Student: The target is the PTS EIIA type-2 domain-containing protein from Liquorilactobacillus: MKKIILWEPSFTVLNKASLLEAITDYLVKHGLIKDQKEAIIAINKREILGSTLIAPNLAIPHLKSYAIREAALIFVKLQNTLTDWQKDSQVERFIFTIVPEKCPVADLKMLKYFYIKLADDKKMEIFSHGSQKEIQKIL

The starting minibinder is: MRRRRDEEEEEEFRRLRHRIEKIKERLEDVASGLGSPDGGDDPDEEELAENYPEIIELLRELQKYNAEYKREERRRRRQ

Backbone model:
Amino acid sequence: MKKIILWEPSFTVLNKASLLEAITDYLVKHGLIKDQKEAIIAINKREILGSTLIAPNLAIPHLKSYAIREAALIFVKLQNTLTDWQKDSQVERFIFTIVPEKCPVADLKMLKYFYIKLADDKKMEIFSHGSQKEIQKIL
Amino acid sequence: MRRRRDEEEEEEFRRLRHRIEKIKERLEDVASGLGSPDGGDDPDEEELAENYPEIIELLRELQKYNAEYKREERRRRRQ
Repeated sequence: MKKIILWEPSFTVLNKASLLEAITDYLVKHGLIKDQKEAIIAINKREILGSTLIAPNLAIPHLKSYAIREAALIFVKLQNTLTDWQKDSQVERFIFTIVPEKCPVADLKMLKYFYIKLADDKKMEIFSHGSQKEIQKIL
Repeated sequence: MRRRRDEEEEEEFRRLRHRIEKIKERLEDVASGLGSPDGGDDPDEEELAENYPEIIELLRELQKYNAEYKREERRRRRQ
């Protein structure tokens, strides 16, 4: 499973829609997804079902779709906060979890260990407020 | 002056800690895919996908109680 850190990327991100376009465009260019439109639809459908905010400034959007080629964790730290990710939120950190329809068992295991890491208070502090180096060590 | 309030604060910390521990236990069960009683450890793709909503809700609940615990801890240290 690939683990990617996008630290203050030079995306033109003004809102949720432009973030999703920038992230899915990146994923297409890196061969991780095959259909940008389907990926955006799937993320939006998922966000309608319930909030993925797990800290005041951190969301973990999840995507499972036939459009996904490989499982990945994509940590994103934006230069500026988004205020429209969710009502009354200010979010600048995201961990996108993407999963293909037929996911290898090894990748599913890594994804499960990732969710268990989020239960660790020290690791959550690093994901929420830590440096790029600190996140590289635990992602 | 502090006798009853201290006992109530200590009970609240125990309650918060107990709830946090229960959420972590449930999260490990759901996220690990549970080694089946017959010793299978490997996650099932469909089982993990079905459990994502519960995993997210458990993580959100955990953040809520951890934040409450930290606020209570800071309040006591200022006294």

Tutor: Every structure and binding outcome here is a computed prediction, and none has been measured.

Student: What happens with proline 53 to glutamine, in the binder's second helix?

Tutor: It is predicted to bind far better. Pro53 only grazes the target's Arg46, whereas Gln53 hydrogen-bonds to it. Removing proline may also steady the helix. Although binder Pro43 loses contact with target Leu108, this candidate becomes the reference.

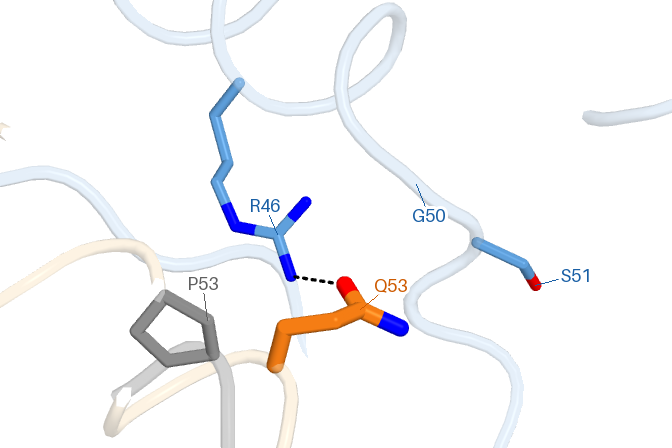
Proline 53 to glutamine near Arg46, Gly50 and Ser51, with the old side chain gray, the new one orange and target residues blue. Dashes in these pictures mark polar contacts in a single prediction; the text goes by what most predictions agree on, which may be fewer bonds.

Student: And leucine 34 to isoleucine, in the binder's loop, with leucine 48 to alanine in its second helix?

Tutor: Predicted affinity is about the same, so the reference stays. Ile34 rests against target Tyr115 as leucine does. Ala48 hardly reaches target Lys64, suggesting that leucine's packing there is dispensable, though a new hydrogen bond from binder Gln53 to the target's Ser51 backbone could compensate.

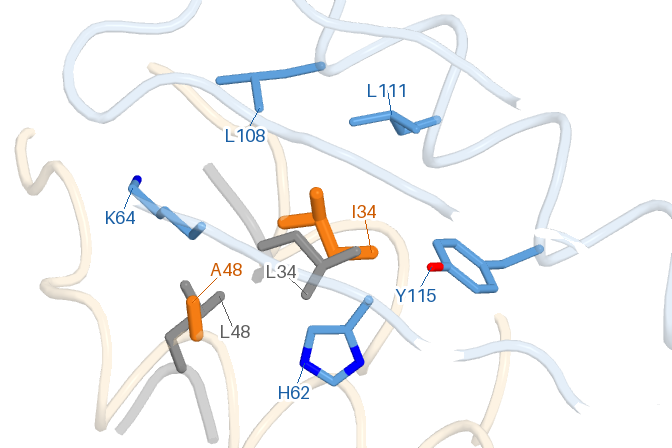
Leucine 34 to isoleucine and leucine 48 to alanine, with target Lys64 and Tyr115.

Student: What about asparagine 66 to phenylalanine, further along the second helix?

Tutor: The predicted effect is negative. Asn66 hydrogen-bonds to target Asp121, which phenylalanine's ring cannot do. The binder adopts a different pose, with Phe66 against target Leu53 through Pro56, and that packing apparently fails to make up for the original arrangement.

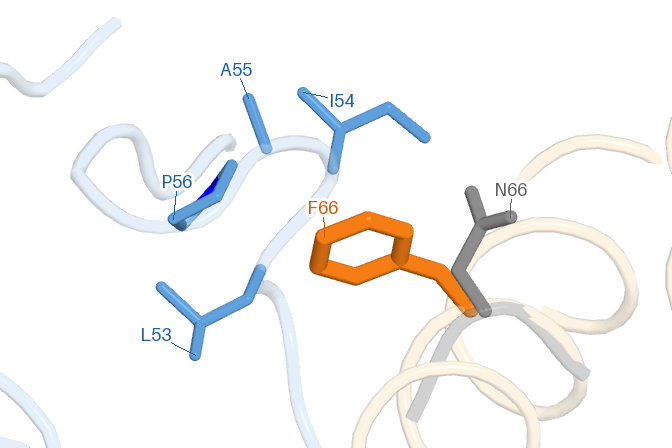
Asparagine 66 to phenylalanine near target Leu53 through Pro56, with the old binder overlaid on the new pose.

Student: Lysine 70 to histidine, one turn later?

Tutor: Predicted binding is essentially unchanged, and Lys70 stays. Its salt bridge to target Asp121 gives way to a hydrogen bond and packing from His70, so a polar partner may be enough.

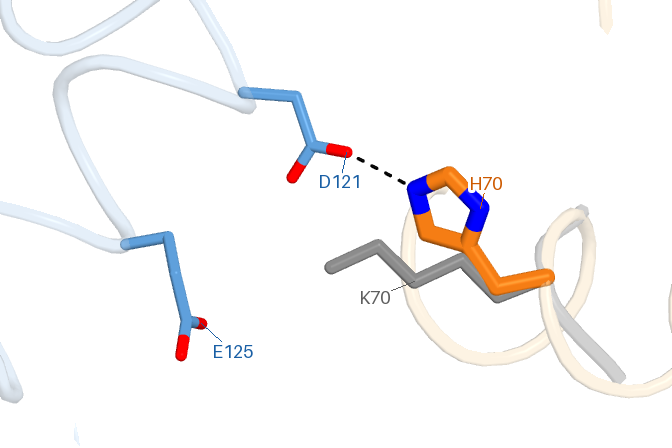
Lysine 70 to histidine, with target Asp121 and Glu125.

Student: How does glutamine 53 to glutamate fare?

Tutor: It is predicted to impair binding. The hydrogen bond to target Arg46 becomes a salt bridge, and binder Ile56 gains contact with target His62, so the contacts do not explain the loss. Possibly the charge is costly to shield from water.

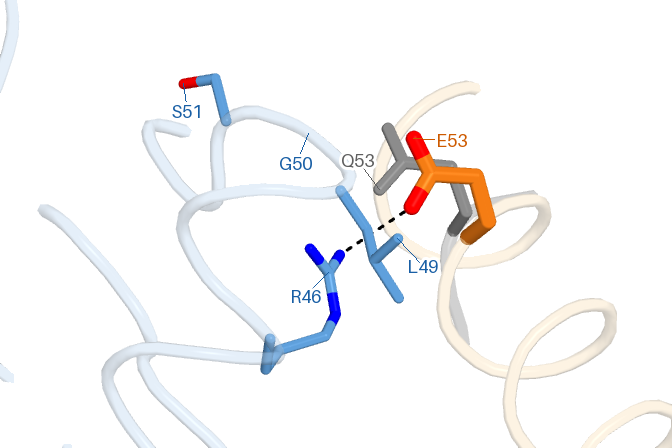
Glutamine 53 to glutamate, with target Arg46, Leu49, Gly50 and Ser51.

Student: And lysine 70 to phenylalanine?

Tutor: Predicted affinity is much lower. Phe70 lies against target Asp121 but cannot replace the salt bridge. Given that histidine is tolerated, the likely problem is covering a carboxylate without offering it a hydrogen bond.

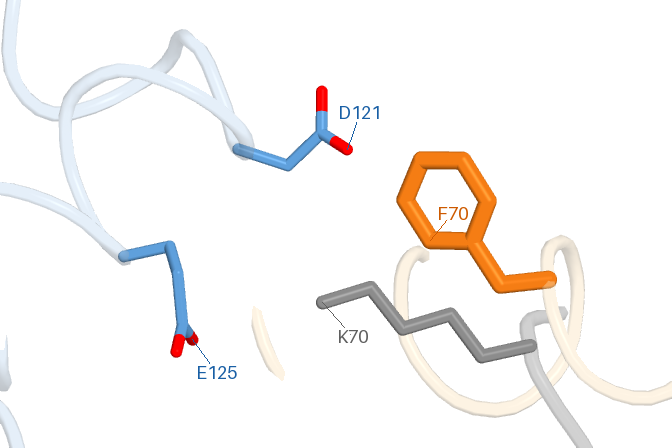
Lysine 70 to phenylalanine, with target Asp121 and Glu125.

Student: In the first helix, what about lysine 24 to tyrosine with glutamate 28 to arginine?

Tutor: The pair is predicted to bind worse. Tyr24 keeps lysine's contact with target Ala119 and adds a hydrogen bond to its backbone, while Arg28 meets target Ile116 as glutamate does. These contacts give no clear cause, and neither edit can be singled out.

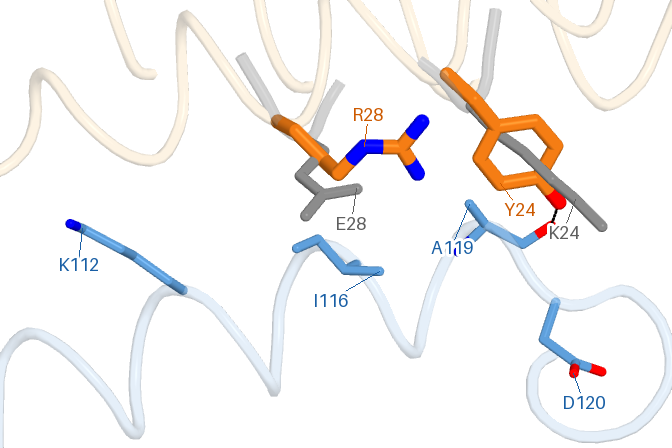
Lysine 24 to tyrosine and glutamate 28 to arginine, with target Ile116 and Ala119.

Student: Isoleucine 56 to glutamine, in the second helix?

Tutor: The predicted effect is strongly negative. Ile56 nestles against target Thr52, Ile54 and Ile60, while the glutamine candidate cannot be placed reliably on the target. A polar amide probably suits this largely hydrophobic patch poorly.

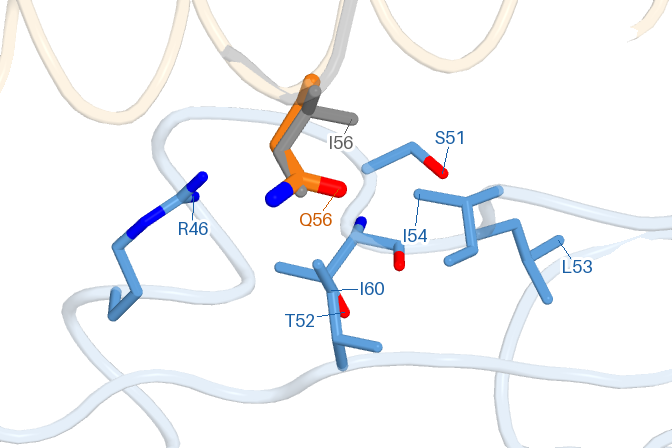
Isoleucine 56 to glutamine near target Thr52, Ile54 and Ile60, with the variant overlaid on the earlier pose.

Student: What does nearby leucine 59 to isoleucine do?

Tutor: It is predicted to bind worse. Leu59 contacts target Ile54, Leu118 and Ala119; Ile59 meets Tyr115 and Leu118. The pose shifts, and despite new contacts elsewhere, binder Leu34 and Tyr52 leave target Tyr115, and binder Lys24 leaves Ala119. Branching close to the backbone may be a poor fit here.

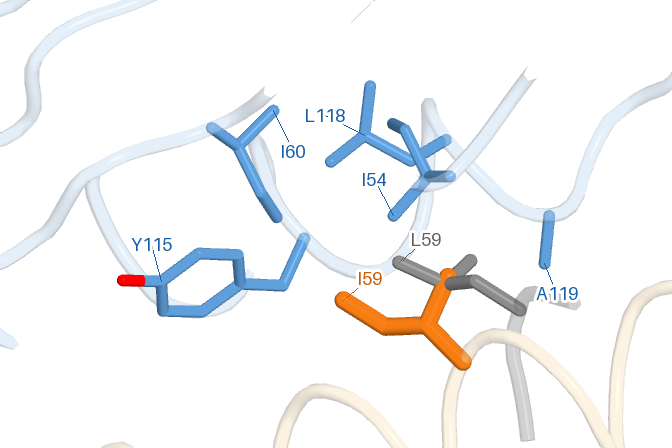
Leucine 59 to isoleucine, with target Ile54, Tyr115, Leu118 and Ala119.

Student: And serine 32 to asparagine, in the first helix?

Tutor: The predicted effect is neutral, leaving the reference as it is. Ser32 hydrogen-bonds to target Lys112, which Asn32 only brushes and binder Ala31 no longer touches. Those contacts may matter little, or be offset by binder Arg60's new hydrogen bond to the target's Ser51 backbone.

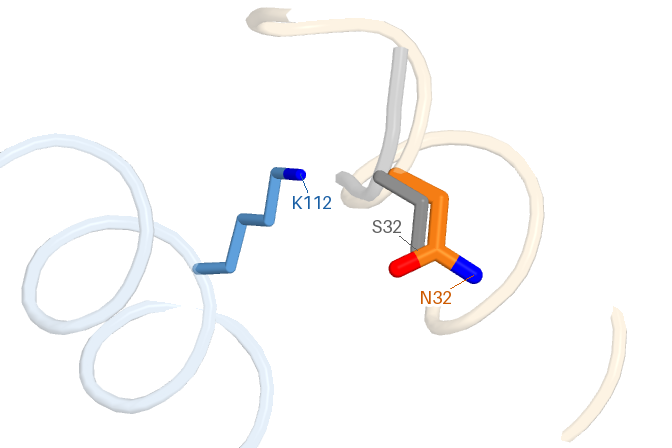
Serine 32 to asparagine, with target Lys112.

Student: How about leucine 59 to tyrosine with asparagine 66 to histidine?

Tutor: Predicted affinity holds about level, so neither is kept. Tyr59 retains leucine's partners, adds target Met124 and Tyr115, and hydrogen-bonds to the latter's backbone. His66 still touches target Asp121 but lacks asparagine's hydrogen bond. A gain and a loss may cancel.

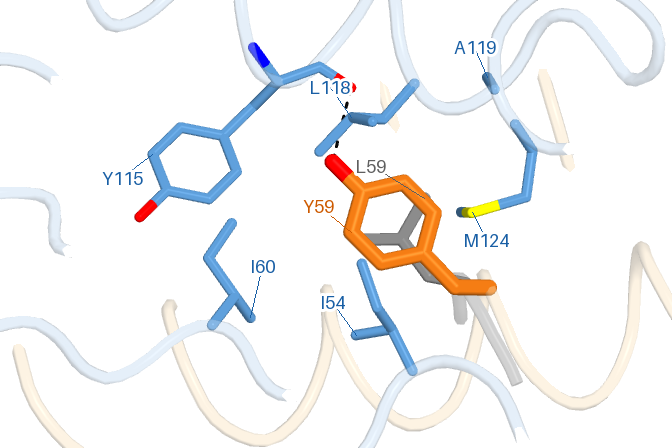
Leucine 59 to tyrosine, with target Ile54, Tyr115, Leu118, Ala119 and Met124.

Student: Leucine 27 to aspartate, in the first helix?

Tutor: It is predicted to impair binding severely. Leu27 lies against target Tyr115 and Ile116. The candidate takes a different pose, where Asp27 meets target Lys109 and forms a salt bridge with Lys112. The original hydrophobic surface presumably accommodates a charge badly.

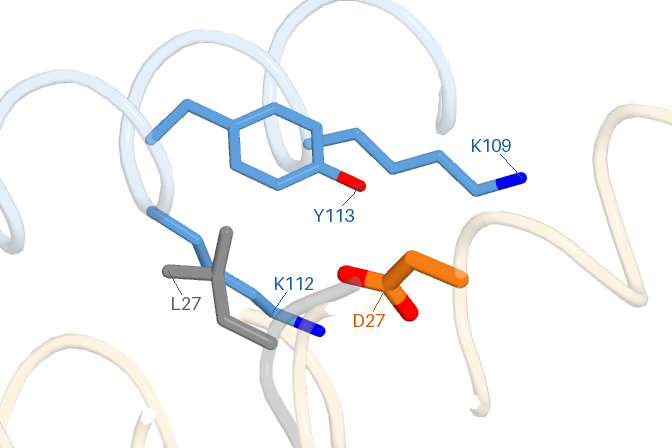
Leucine 27 to aspartate near target Lys109, Lys112 and Tyr113, with the old binder overlaid on the new pose.

Student: What about alanine 31 to leucine, also in that helix, with lysine 70 to arginine?

Tutor: This candidate is predicted to bind better and becomes the reference. Ala31 touches target Lys112, whereas Leu31 reaches Tyr115 and Ile116, although binder Glu28 loses Ile116. Arg70 preserves the salt bridge to target Asp121. Fuller hydrophobic packing could explain the gain, but either edit may contribute.

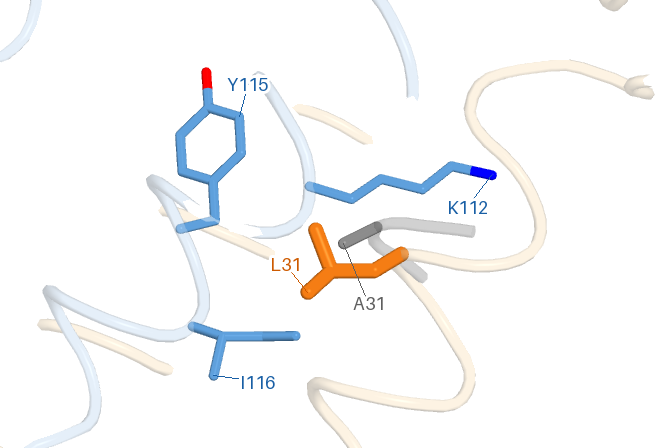
Alanine 31 to leucine, with target Lys112, Tyr115 and Ile116.

Student: And leucine 31 to valine, aspartate 41 to glutamate, leucine 48 to glutamate and glutamine 63 to tyrosine, together?

Tutor: The predicted effect is positive, and all four enter the reference. Val31 keeps target Tyr115 and Ile116 and adds Lys112, to which the backbones of binder Ser32 and Leu34 now hydrogen-bond. Loop position 41 makes no lasting contact either way. Glu48 adds a salt bridge to its packing against target Lys64. In the second helix, Tyr63 extends glutamine's contact with target Met124 to Ala55 and Pro56. Charge pairing and broader packing plausibly help, though no edit is isolated.

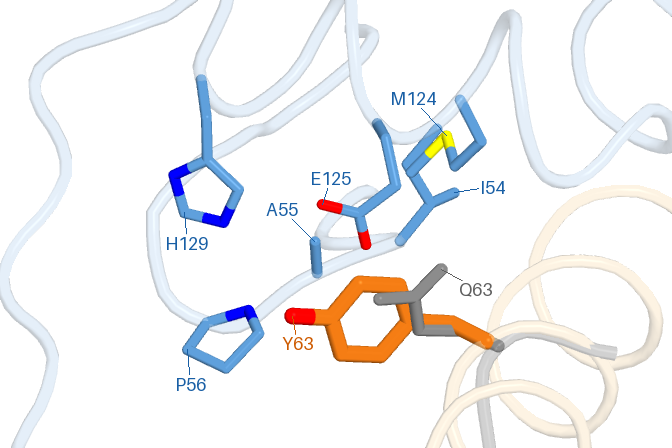
Glutamine 63 to tyrosine, with target Ala55, Pro56 and Met124.

Student: What does glutamate 28 to proline do?

Tutor: It makes little difference to predicted binding, so Glu28 stays. Both residues touch target Ile116, and binder Leu27 gains contact there too. Proline often disrupts helices, but appears tolerated here.

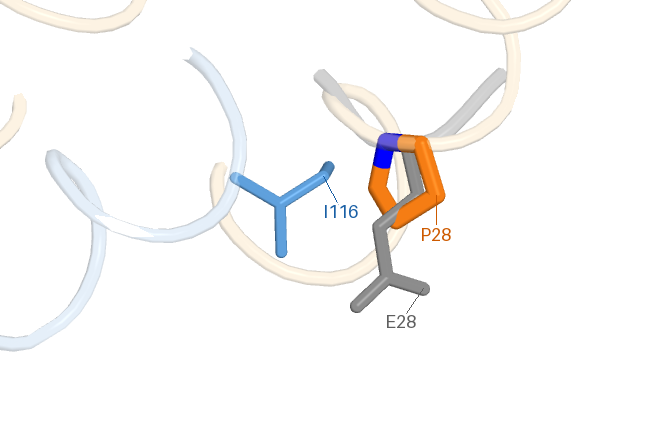
Glutamate 28 to proline, with target Ile116.

Student: How about glutamate 48 to asparagine, isoleucine 55 to tyrosine, leucine 59 to phenylalanine and tyrosine 63 to phenylalanine, all in the second helix?

Tutor: Predicted affinity is far lower. Asn48 trades the salt bridge with target Lys64 for a hydrogen bond to His62. Tyr55 adds target Ile60 and a hydrogen bond to Tyr115's backbone, and Phe59 adds target Ala119 and Met124. Phe63, however, loses tyrosine's packing, and binder Arg70 loses a salt bridge with target Glu125. The new rings may crowd the interface, but no single edit can be blamed.

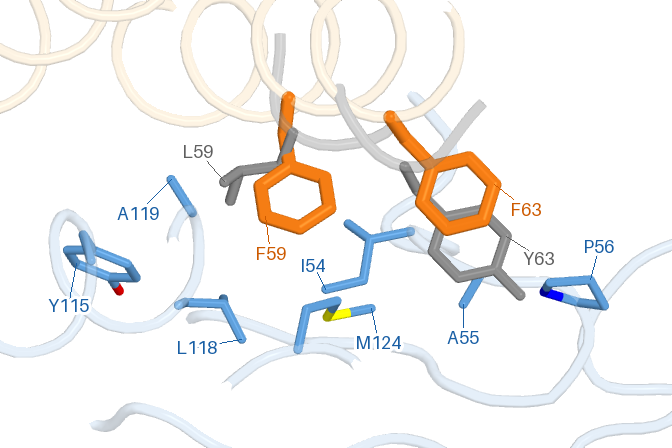
Leucine 59 to phenylalanine and tyrosine 63 to phenylalanine, with target Ile54, Ala55, Pro56, Leu118 and Met124.

Student: And glutamate 28 to arginine, leucine 34 to isoleucine, glutamate 48 to tyrosine and isoleucine 55 to methionine?

Tutor: The candidate is predicted to bind about equally well, so the reference stands. Arg28 still meets target Ile116, and Ile34 and Met55 still meet target Tyr115. Tyr48 swaps the salt bridge with target Lys64 for packing and a hydrogen bond at His62. Binder Tyr52 gains hydrogen bonds while binder Arg60 loses those to target Ser51, so the changes may balance.

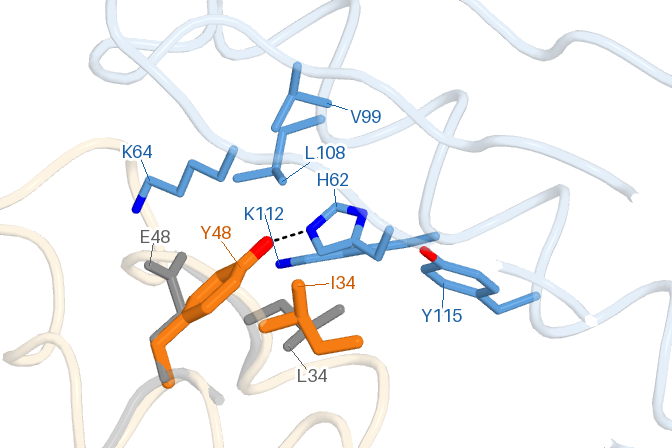
Leucine 34 to isoleucine and glutamate 48 to tyrosine, with target His62, Lys64, Lys112 and Tyr115.

Student: Which design comes out best?

Tutor: The reference carrying Val31, Glu41, Glu48, Gln53, Tyr63 and Arg70. It is predicted to bind far better than the start, with a confidently modelled interface: MRRRRDEEEEEEFRRLRHRIEKIKERLEDVVSGLGSPDGGEDPDEEEEAENYQEIIELLRELYKYNAEYRREERRRRRQ

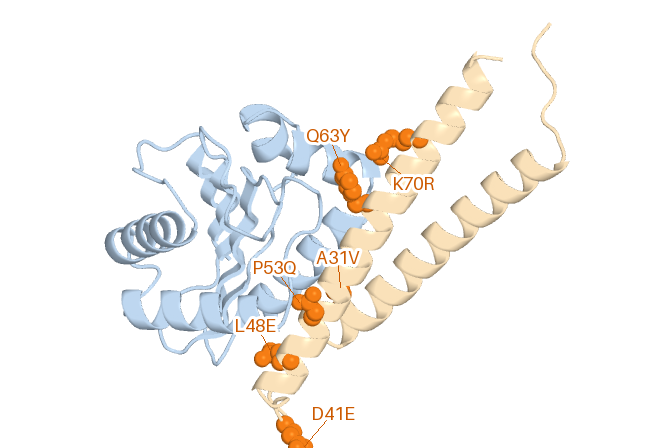
The final complex, with the target pale blue, the binder pale orange and side chains that differ from the start as orange spheres.

Student: So what does this target want from a binder?

Tutor: The predictions favor a hydrophobic center. Binder Ile56 and Leu59 cover target Ile54, Ile60 and Leu118, while binder Val31, Leu34, Tyr52 and Ile55 gather around target Tyr115. Binder Leu27 sits on target Ala119, and binder Tyr63 on target Ala55, Pro56 and Met124.

Around that center, they favor neutral glutamine at binder position 53 facing target Arg46, and hydrogen-bond donors at 66 and 70 near target Asp121. Glutamate at 48 complements target Lys64, although that position, like 28 and 32, appears flexible.

They disfavor aspartate at binder position 27, glutamate at 53, glutamine at 56, isoleucine at 59, and phenylalanine at 66 or 70. An added salt bridge or a larger ring does not by itself raise predicted affinity.